The binder covered a strand-built surface of an S1 motif domain-containing protein from Lachnospiraceae, where valines, an isoleucine and tyrosines lay among polar and charged side chains. All structures and outcomes described here were predicted, and none was measured.

Target sequence: MLVRILNVRRESLEGMGVNADVKSVTQDTQHENLKKCRVQSKYAGKVTDVYNGVVYIRLSNGANAVAYACYDYRTPGEKDDVSFAVTKIDEERGVAVGIITRIIRQNL

Starting binder, a 116-residue nanobody: QVQLQESGGGLVQPGGSLRLSCAASGDISNLIAQGWYRQSPGKQRELVATIDDNGFTFHVYSVKGRFTISRENAKNAWYLQMNSLKPEDTGVYYCHAFSSDLRMSWGQGTQVTVSS

Structure prediction before any mutation:
């Protein structure tokens, strides 16, 4: 659920921002999907939010990701389709960390 | 919180060189990536180069072969060596750092002007 992702980025590293039932299901599913991610591999995804230079992405394999950089000279925005490269797996927060290597499609 | 301070900007002729430095202080133990962005007049801030905690670097195509990012962990500092500067490189250069708490920190910016 998109609201859960946004709340995580605003509340703190542990705060998740979700209610208990949704949080439990989301965390279990995120750890399962995160196991599909490998460092140095690329995945397609859709931008779910952009805040203070950080880009939040739902990958097509279902994992959540955060990008600290965008290699495309265009600025990624919400709903854009992107190619994301994993540089690190953050198991505690349930996210893949990395960079956007390309904006595939800018959507409105 | 993390404080970032840039230095080394200035006015230089086309073909010249500059070295930008970023010094980090404060809550620096959890930084996992560092880099440089720039903002040209009339444009949004764009990536120049990054380095991650494994030492892997990325450089955008427009600066590849001319700019080099490096890091000195012992000094909590990273650098952008800029060679063969072109008028298109003119802009405000910001260092940035990304932390394991998924937060981005930005410097105040340093002006680079390539005269023409």
């Amino acid at each position: 659920m998109l609201v859960r992702i946004l709340n995580v980025r605003r509340e703190s590293l542990e705060g998740m921002g979700v209610n208990a039932d949704v949080k439990s299901v989301t965390q279990d599913t995120q750890h399962e999907n995160l196991k599909k991610c490998r460092v140095q591999s690329k995945y397609a995804g859709k931008v779910t939010d952009v805040y203070n230079g950080v880009v939040y992405i739902r990958l097509s394999n279902g994992a959540n990701a955060v990008a600290y950089a965008c290699y495309d000279y265009r600025t990624p925005g919400e709903k854009d389709d992107v190619s994301f490269a994993v540089t690190k797996i953050d198991e505690e927060r349930g996210v893949a960390v990395g960079i956007i290597t390309r904006i595939i499609r800018q959507n409105l | 919180q993390v404080q970032l301070q840039e230095s080394g900007g200035g006015l230089v002729q086309p073909g010249g060189s500059l070295r930008l430095s970023c010094a980090a202080s404060g809550d620096i133990s959890n930084l996992i990536a560092q880099g440089w962005y720039r903002q040209s007049p009339g444009k949004q801030r764009e990536l120049v180069a990054t380095i991650d905690d494994n030492g892997f670097t990325f450089h955008v195509y427009s600066v590849k072969g001319r700019f080099t990012i490096s890091r000195e962990n012992a000094k909590n500092a990273w650098y952008l060596q800029m060679n063969s500067l072109k008028p298109e490189d003119t802009g405000v250069y910001y260092c940035h750092a990304f932390s394991s708490d998924l937060r981005m920190s930005w410097g105040q910016g340093t002006q680079v002007t390539v005269s023409s």

Residues were numbered sequentially along each chain, not by an antibody scheme. At the start, the binder's third antigen-binding loop, CDR3, placed Phe98, Leu102 and Met104 on the target's valines and on nearby Tyr68 and Arg93. Binder Leu47, Phe58 and Val60 gathered around target Tyr71, while Asp53 of CDR2 formed a salt bridge with target Lys88.

## Trial 1: F98W

Predicted binding strength for the F98W variant was far lower than for the starting design, which remained the running best. Phe98 had rested against target Val54, Tyr68 and Val97, whereas the tryptophan variant could not be placed reliably. The larger indole probably did not fit this space.

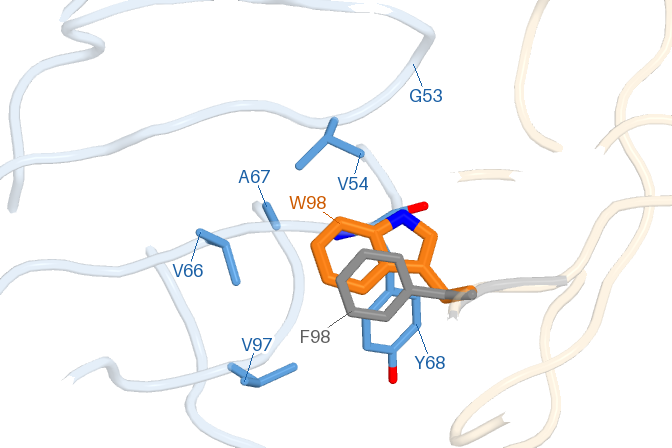
F98W overlaid on the earlier design's pose near target Val54, Tyr68 and Val97, with the old side chain gray, the new one orange and target residues blue. Dashes in these pictures mark polar contacts in a single prediction; a bond that most other predictions lack is treated as absent in the text.

## Trial 2: F98L

For the F98L variant, the computed result was a loss of binding relative to the running best. Leucine retained the contact with target Tyr68 but gave up Val54 and Val97, suggesting that it could not span the patch as the flat phenyl ring had.

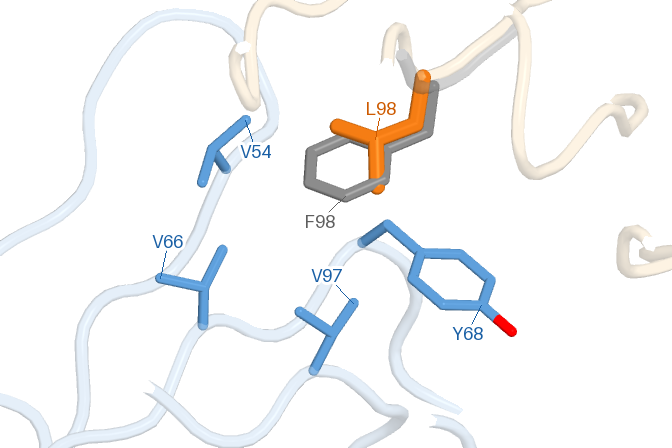
F98L beside target Val54, Val66, Tyr68 and Val97.

## Trial 3: N54D, F56L and L102V

Together, N54D, F56L and L102V made the modelled binding far worse. In CDR2, Asn54 and Phe56 had only grazed target Thr87 and Gln40, respectively, while Leu102 had lain against target Val66 and Arg93. No dependable binding geometry emerged. Shortening residue 102 was a plausible cause, but its effect was not isolated.

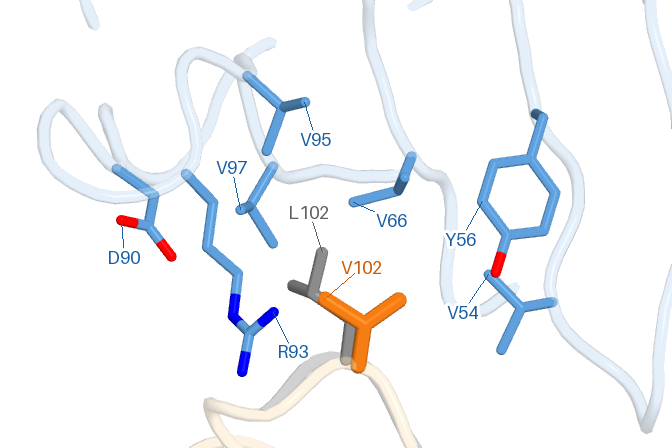
L102V near target Val66, Asp90 and Arg93.

## Trial 4: L102Y

Given L102Y, the binder was expected to bind better, and this variant became the running best. Tyrosine kept leucine's contacts with target Val66 and Arg93, extended to Val95 and Val97, and hydrogen-bonded to Asp90. It apparently suited the site by offering a ring to the valines and a hydroxyl to the carboxylate. Binder Met104 also gained contact with target Gly53.

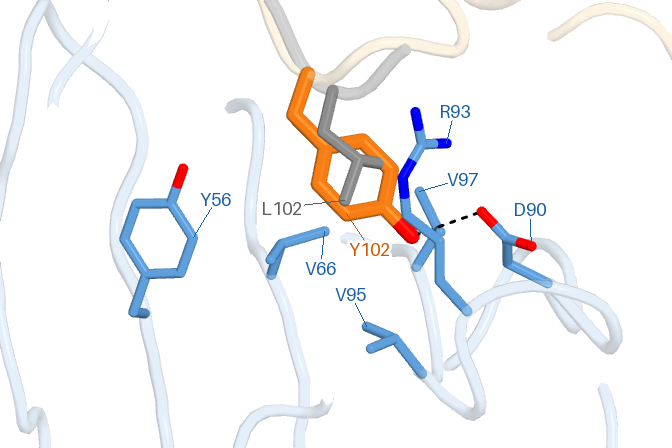
L102Y among target Val66, Asp90, Arg93, Val95 and Val97.

## Trial 5: F98L alongside Tyr102

Calculations indicated that F98L, made in this new background, strongly disfavored complex formation. Phe98 had contacted target Val54 and Tyr68, and with leucine the binder had no well-defined placement. Tyr102 evidently could not compensate for the missing ring.

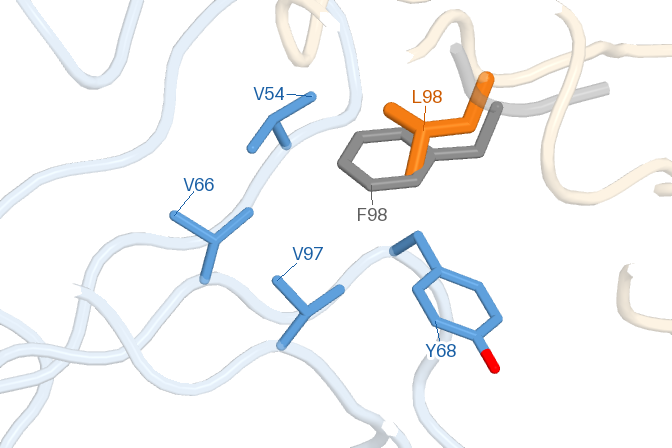
F98L with target Val54, Val66, Tyr68 and Val97.

## Trial 6: I32P, H59L and F98N

With I32P, H59L and F98N, predicted affinity fell far below that of the running best. Ile32 of CDR1 had brushed target Lys88 and Val97, and His59 of CDR2 had made a backbone hydrogen bond with target Tyr71. The variant's orientation was uncertain. A small polar amide seemed a poor replacement for Phe98 against target Val54 and Tyr68, although the other substitutions may have contributed.

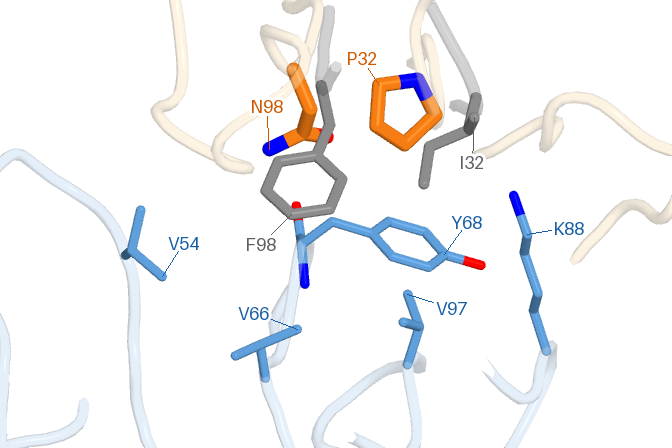
F98N and I32P near target Val54, Tyr68, Lys88 and Val97.

## Trial 7: I28T, F58P and S99D

The combination of I28T, F58P and S99D gave a computed gain in binding, and all three were carried forward. In CDR2, Phe58 had by then lain on target Thr87 and Ile99; the compact proline met Tyr71 and Ile99. Binder residues 28 and 99 made no persistent target contact before or after.

Elsewhere, binder Asp101 gained a salt bridge to target Arg93, Phe98 reached target Val66 and Tyr102 settled against target Asp90, while Met104 left target Gly53. CDR3 may have shifted, but no single substitution could be credited.

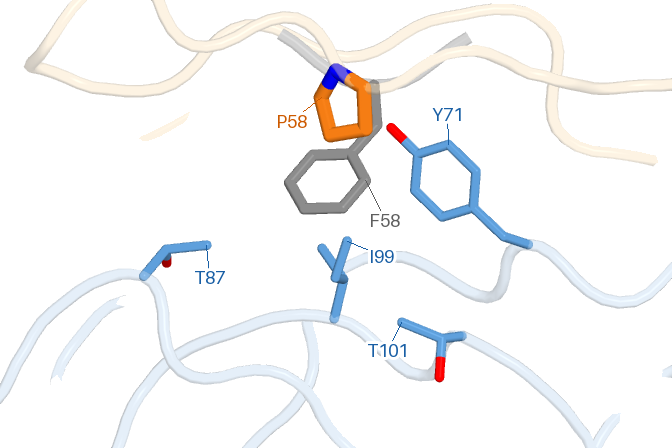
F58P beside target Tyr71, Thr87 and Ile99.

## Trial 8: I32T, H59D and F98W

Introducing I32T, H59D and F98W made predicted binding far worse than for the new running best, and left no trustworthy model of the complex. Ile32 and His59 had touched the target only lightly, whereas Phe98 had engaged target Val54, Val66 and Tyr68. Tryptophan was the likeliest cause, given its effect alone in trial 1.

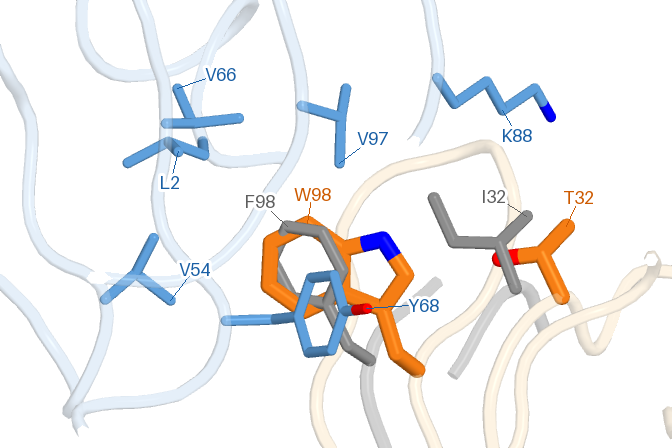
F98W and I32T near target Val54, Val66, Tyr68 and Lys88.

## Trial 9: D53T

With D53T, the binder was expected to bind about as well as before, and the running best was retained. The salt bridge from Asp53 to target Lys88 disappeared, and threonine made no lasting contact in its place. The ion pair apparently contributed little, as is common when water competes for surface charges.

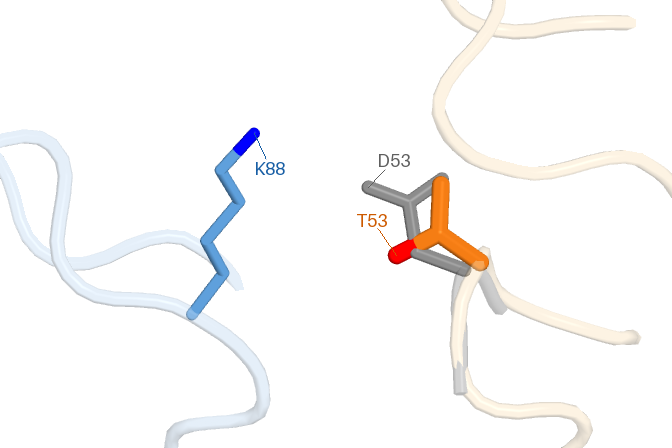
D53T beside target Lys88.

## Trial 10: F56M, P58F and Y102L

In the calculations, F56M with the reversions P58F and Y102L disfavored complex formation. Leu102 kept only target Arg93, forfeiting tyrosine's contacts with the valines and Asp90. Phe58 held target Tyr71 but not Ile99, and residue 56 lost its faint contact with target Thr87. A hydrogen bond from binder Thr50 to target Tyr71 also vanished. The loss agreed with trial 4, though all three substitutions could have shared in it.

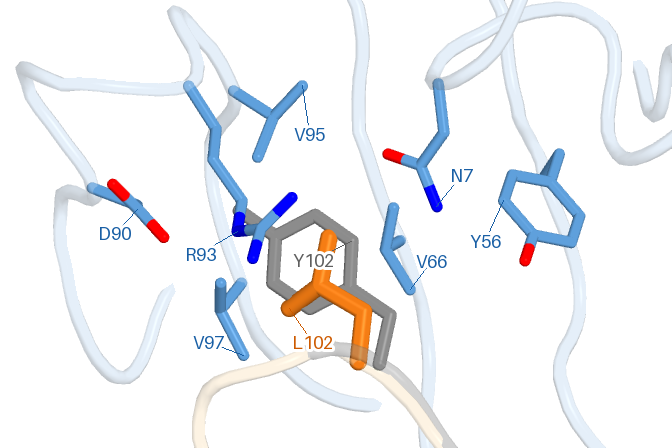
Y102L among target Val66, Asp90, Arg93, Val95 and Val97.

## Trial 11: M104A

Modelled binding strength for the M104A variant was lower than for the running best. Methionine had covered target Val54 and Tyr68 and made a backbone hydrogen bond with Asn52; alanine merely skimmed Asn52.

Binder Trp106 also lost its hydrogen bond to the backbone of target Asn52, and Phe98 and Tyr102 no longer packed against target Val66 and Asp90, respectively. New contacts between binder Thr50 and target Tyr71 evidently did not make up the difference.

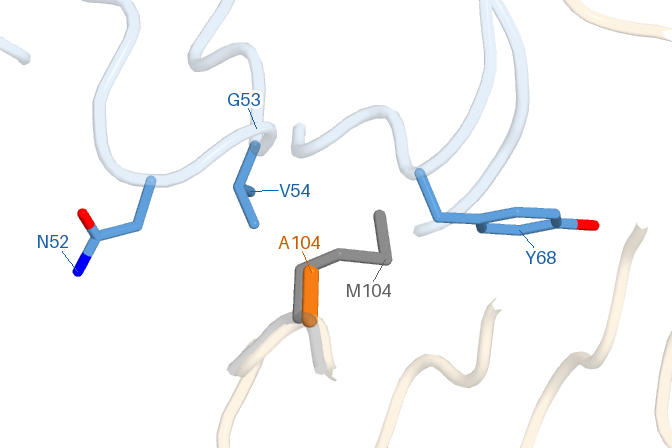
M104A beside target Asn52, Gly53, Val54 and Tyr68.

## Trial 12: I32D, T50I and H59L

For the variant bearing I32D, T50I and H59L, the result was a predicted loss of binding. Asp32 gained a salt bridge to target Lys88, and residue 59 remained marginal. In CDR2, residue 50 exchanged its hydrogen bond to target Tyr71 for nonpolar contact with Tyr68 and Ala69, while binder Tyr102 lost its packing against target Asp90. With gains and losses mixed, the contacts did not clearly explain the outcome.

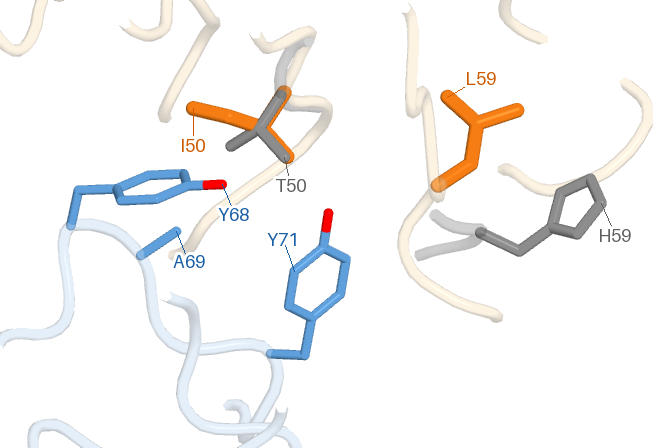
T50I and H59L near target Tyr68, Ala69 and Tyr71.

## Trial 13: D52F

The CDR2 substitution D52F made computed binding far worse. Binder Asp52 had scarcely reached target Tyr68 and Thr87, whereas phenylalanine pressed against both and against Ile99. Binder Trp106 lost its hydrogen bond to target Asn52. These changes did not account for so large a decline, although the bulky ring may have crowded the interface.

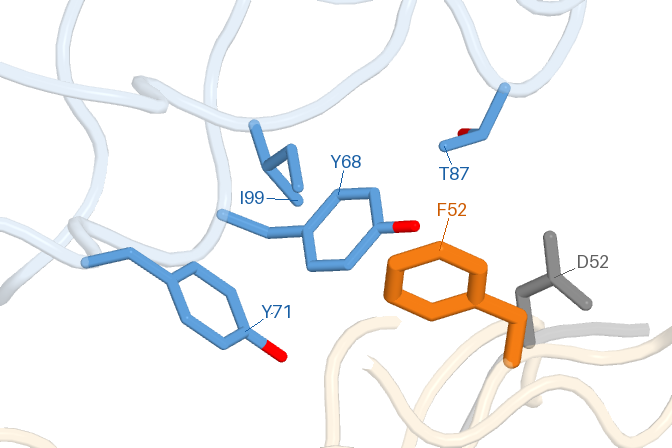
D52F among target Tyr68, Tyr71, Thr87 and Ile99.

## Trial 14: M104I

Given M104I, the binder was predicted to bind much as the running best did, and methionine was kept. Isoleucine lay against target Gly53 and Val54, without methionine's Tyr68 contact or backbone hydrogen bond to Asn52. Binder Phe98, Tyr102 and Trp106 lost the same contacts as with alanine. The comparison suggested that nonpolar bulk against target Val54 mattered more than those interactions.

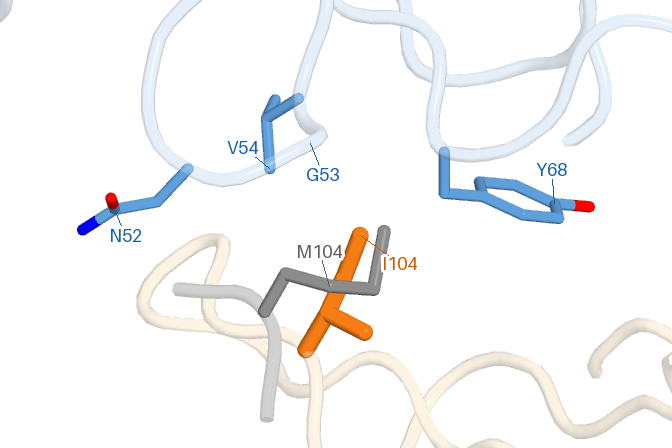
M104I beside target Asn52, Gly53, Val54 and Tyr68.

## Trial 15: Y102N

Calculations indicated that Y102N strongly disfavored complex formation. Asparagine retained target Val66 but lost Arg93, Val95, Val97 and the hydrogen bond to Asp90. Binder Phe98 also parted from target Val66, while framework Gln44 gained packing against target Thr75. A hydrogen-bonding group seemed insufficient without the ring's reach and surface.

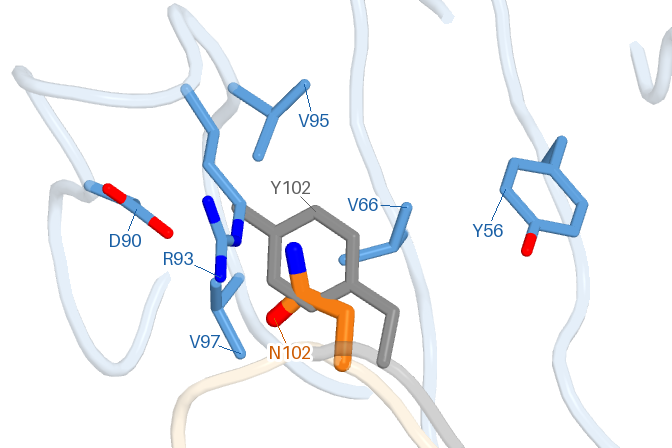
Y102N among target Val66, Asp90, Arg93, Val95 and Val97.

## Trial 16: T50R, F98W and D101L

With T50R, F98W and D101L, expected binding strength was far below the running best, and the binder could not be positioned with confidence. The substitutions removed the hydroxyl bonded to target Tyr71 and the carboxylate paired with target Arg93. Because F98W had been so damaging alone, the cost of the other two remained unknown.

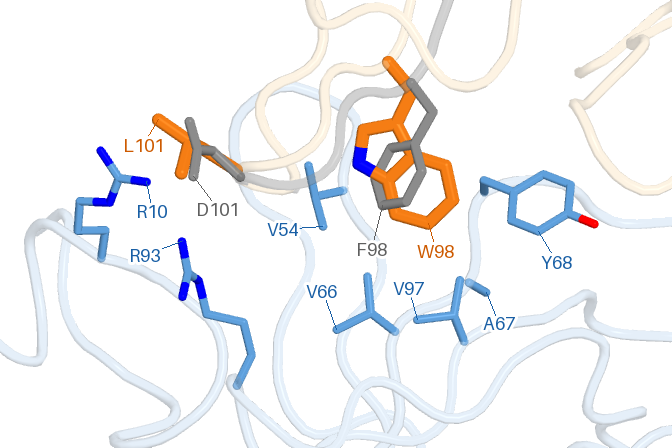
F98W and D101L near target Val54, Val66, Tyr68 and Arg93.

## Trial 17: I32Q, T50E and M104I

Combining I32Q, T50E and M104I resulted in a large predicted loss of binding, with no reliable arrangement of the partners. Since M104I alone had been tolerated, suspicion fell on the other substitutions or on the combination. Ile32 had been peripheral, whereas Thr50 had hydrogen-bonded to target Tyr71, where a longer, charged glutamate may have been hard to accommodate.

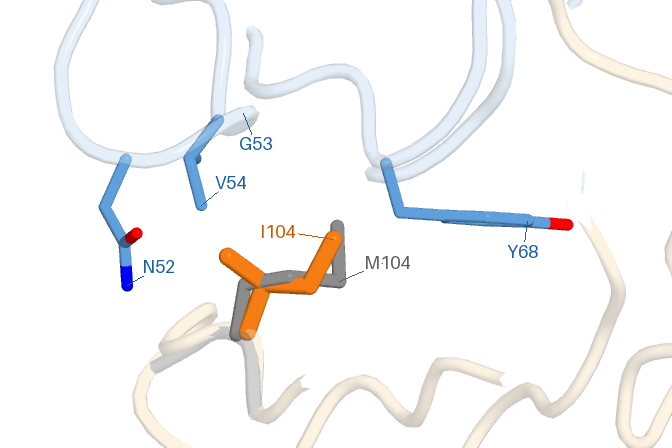
M104I overlaid on the earlier design's pose near target Asn52, Gly53, Val54 and Tyr68.

## The resulting design

The overall best was the design from trial 7, which carried I28T, F58P, S99D and L102Y. It was predicted to bind far better than the starting nanobody, through a confidently modelled interface.

Final sequence: QVQLQESGGGLVQPGGSLRLSCAASGDTSNLIAQGWYRQSPGKQRELVATIDDNGFTPHVYSVKGRFTISRENAKNAWYLQMNSLKPEDTGVYYCHAFDSDYRMSWGQGTQVTVSS

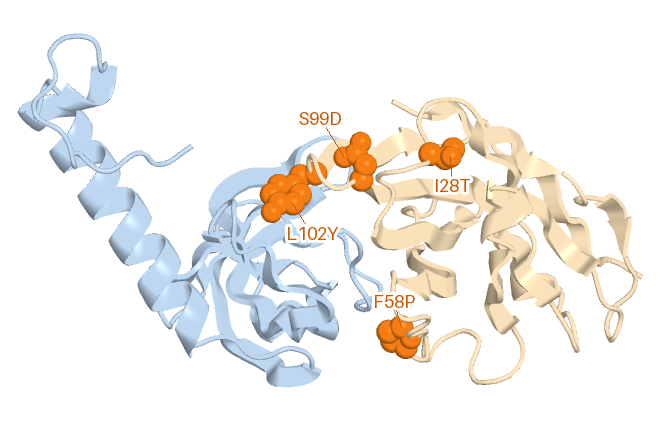
The whole final complex, with the target pale blue, the binder pale orange and side chains that differ from the start as orange spheres.

The predictions favored a CDR3 fitted closely to the target's valine-rich strands. Binder position 98 called for phenylalanine, with both leucine and tryptophan faring worse. Position 102 did best with tyrosine, which covered target Val66, Val95 and Val97 while hydrogen-bonding to Asp90. Position 104 needed enough nonpolar bulk to reach target Val54, supplied by methionine or isoleucine.

Around target Tyr71, the favored binder placed Leu47, Pro58, Val60 and the hydrogen-bonding Thr50, although none was tested alone. Salt bridges to target Lys88 appeared to offer little, and the value of the one to Arg93 was never isolated. The predictions argued against shrinking binder residues 98, 102 or 104 to the point of losing their valine contacts, against enlarging residue 98, against a bulky ring at binder position 52 and, less certainly, against replacing Thr50.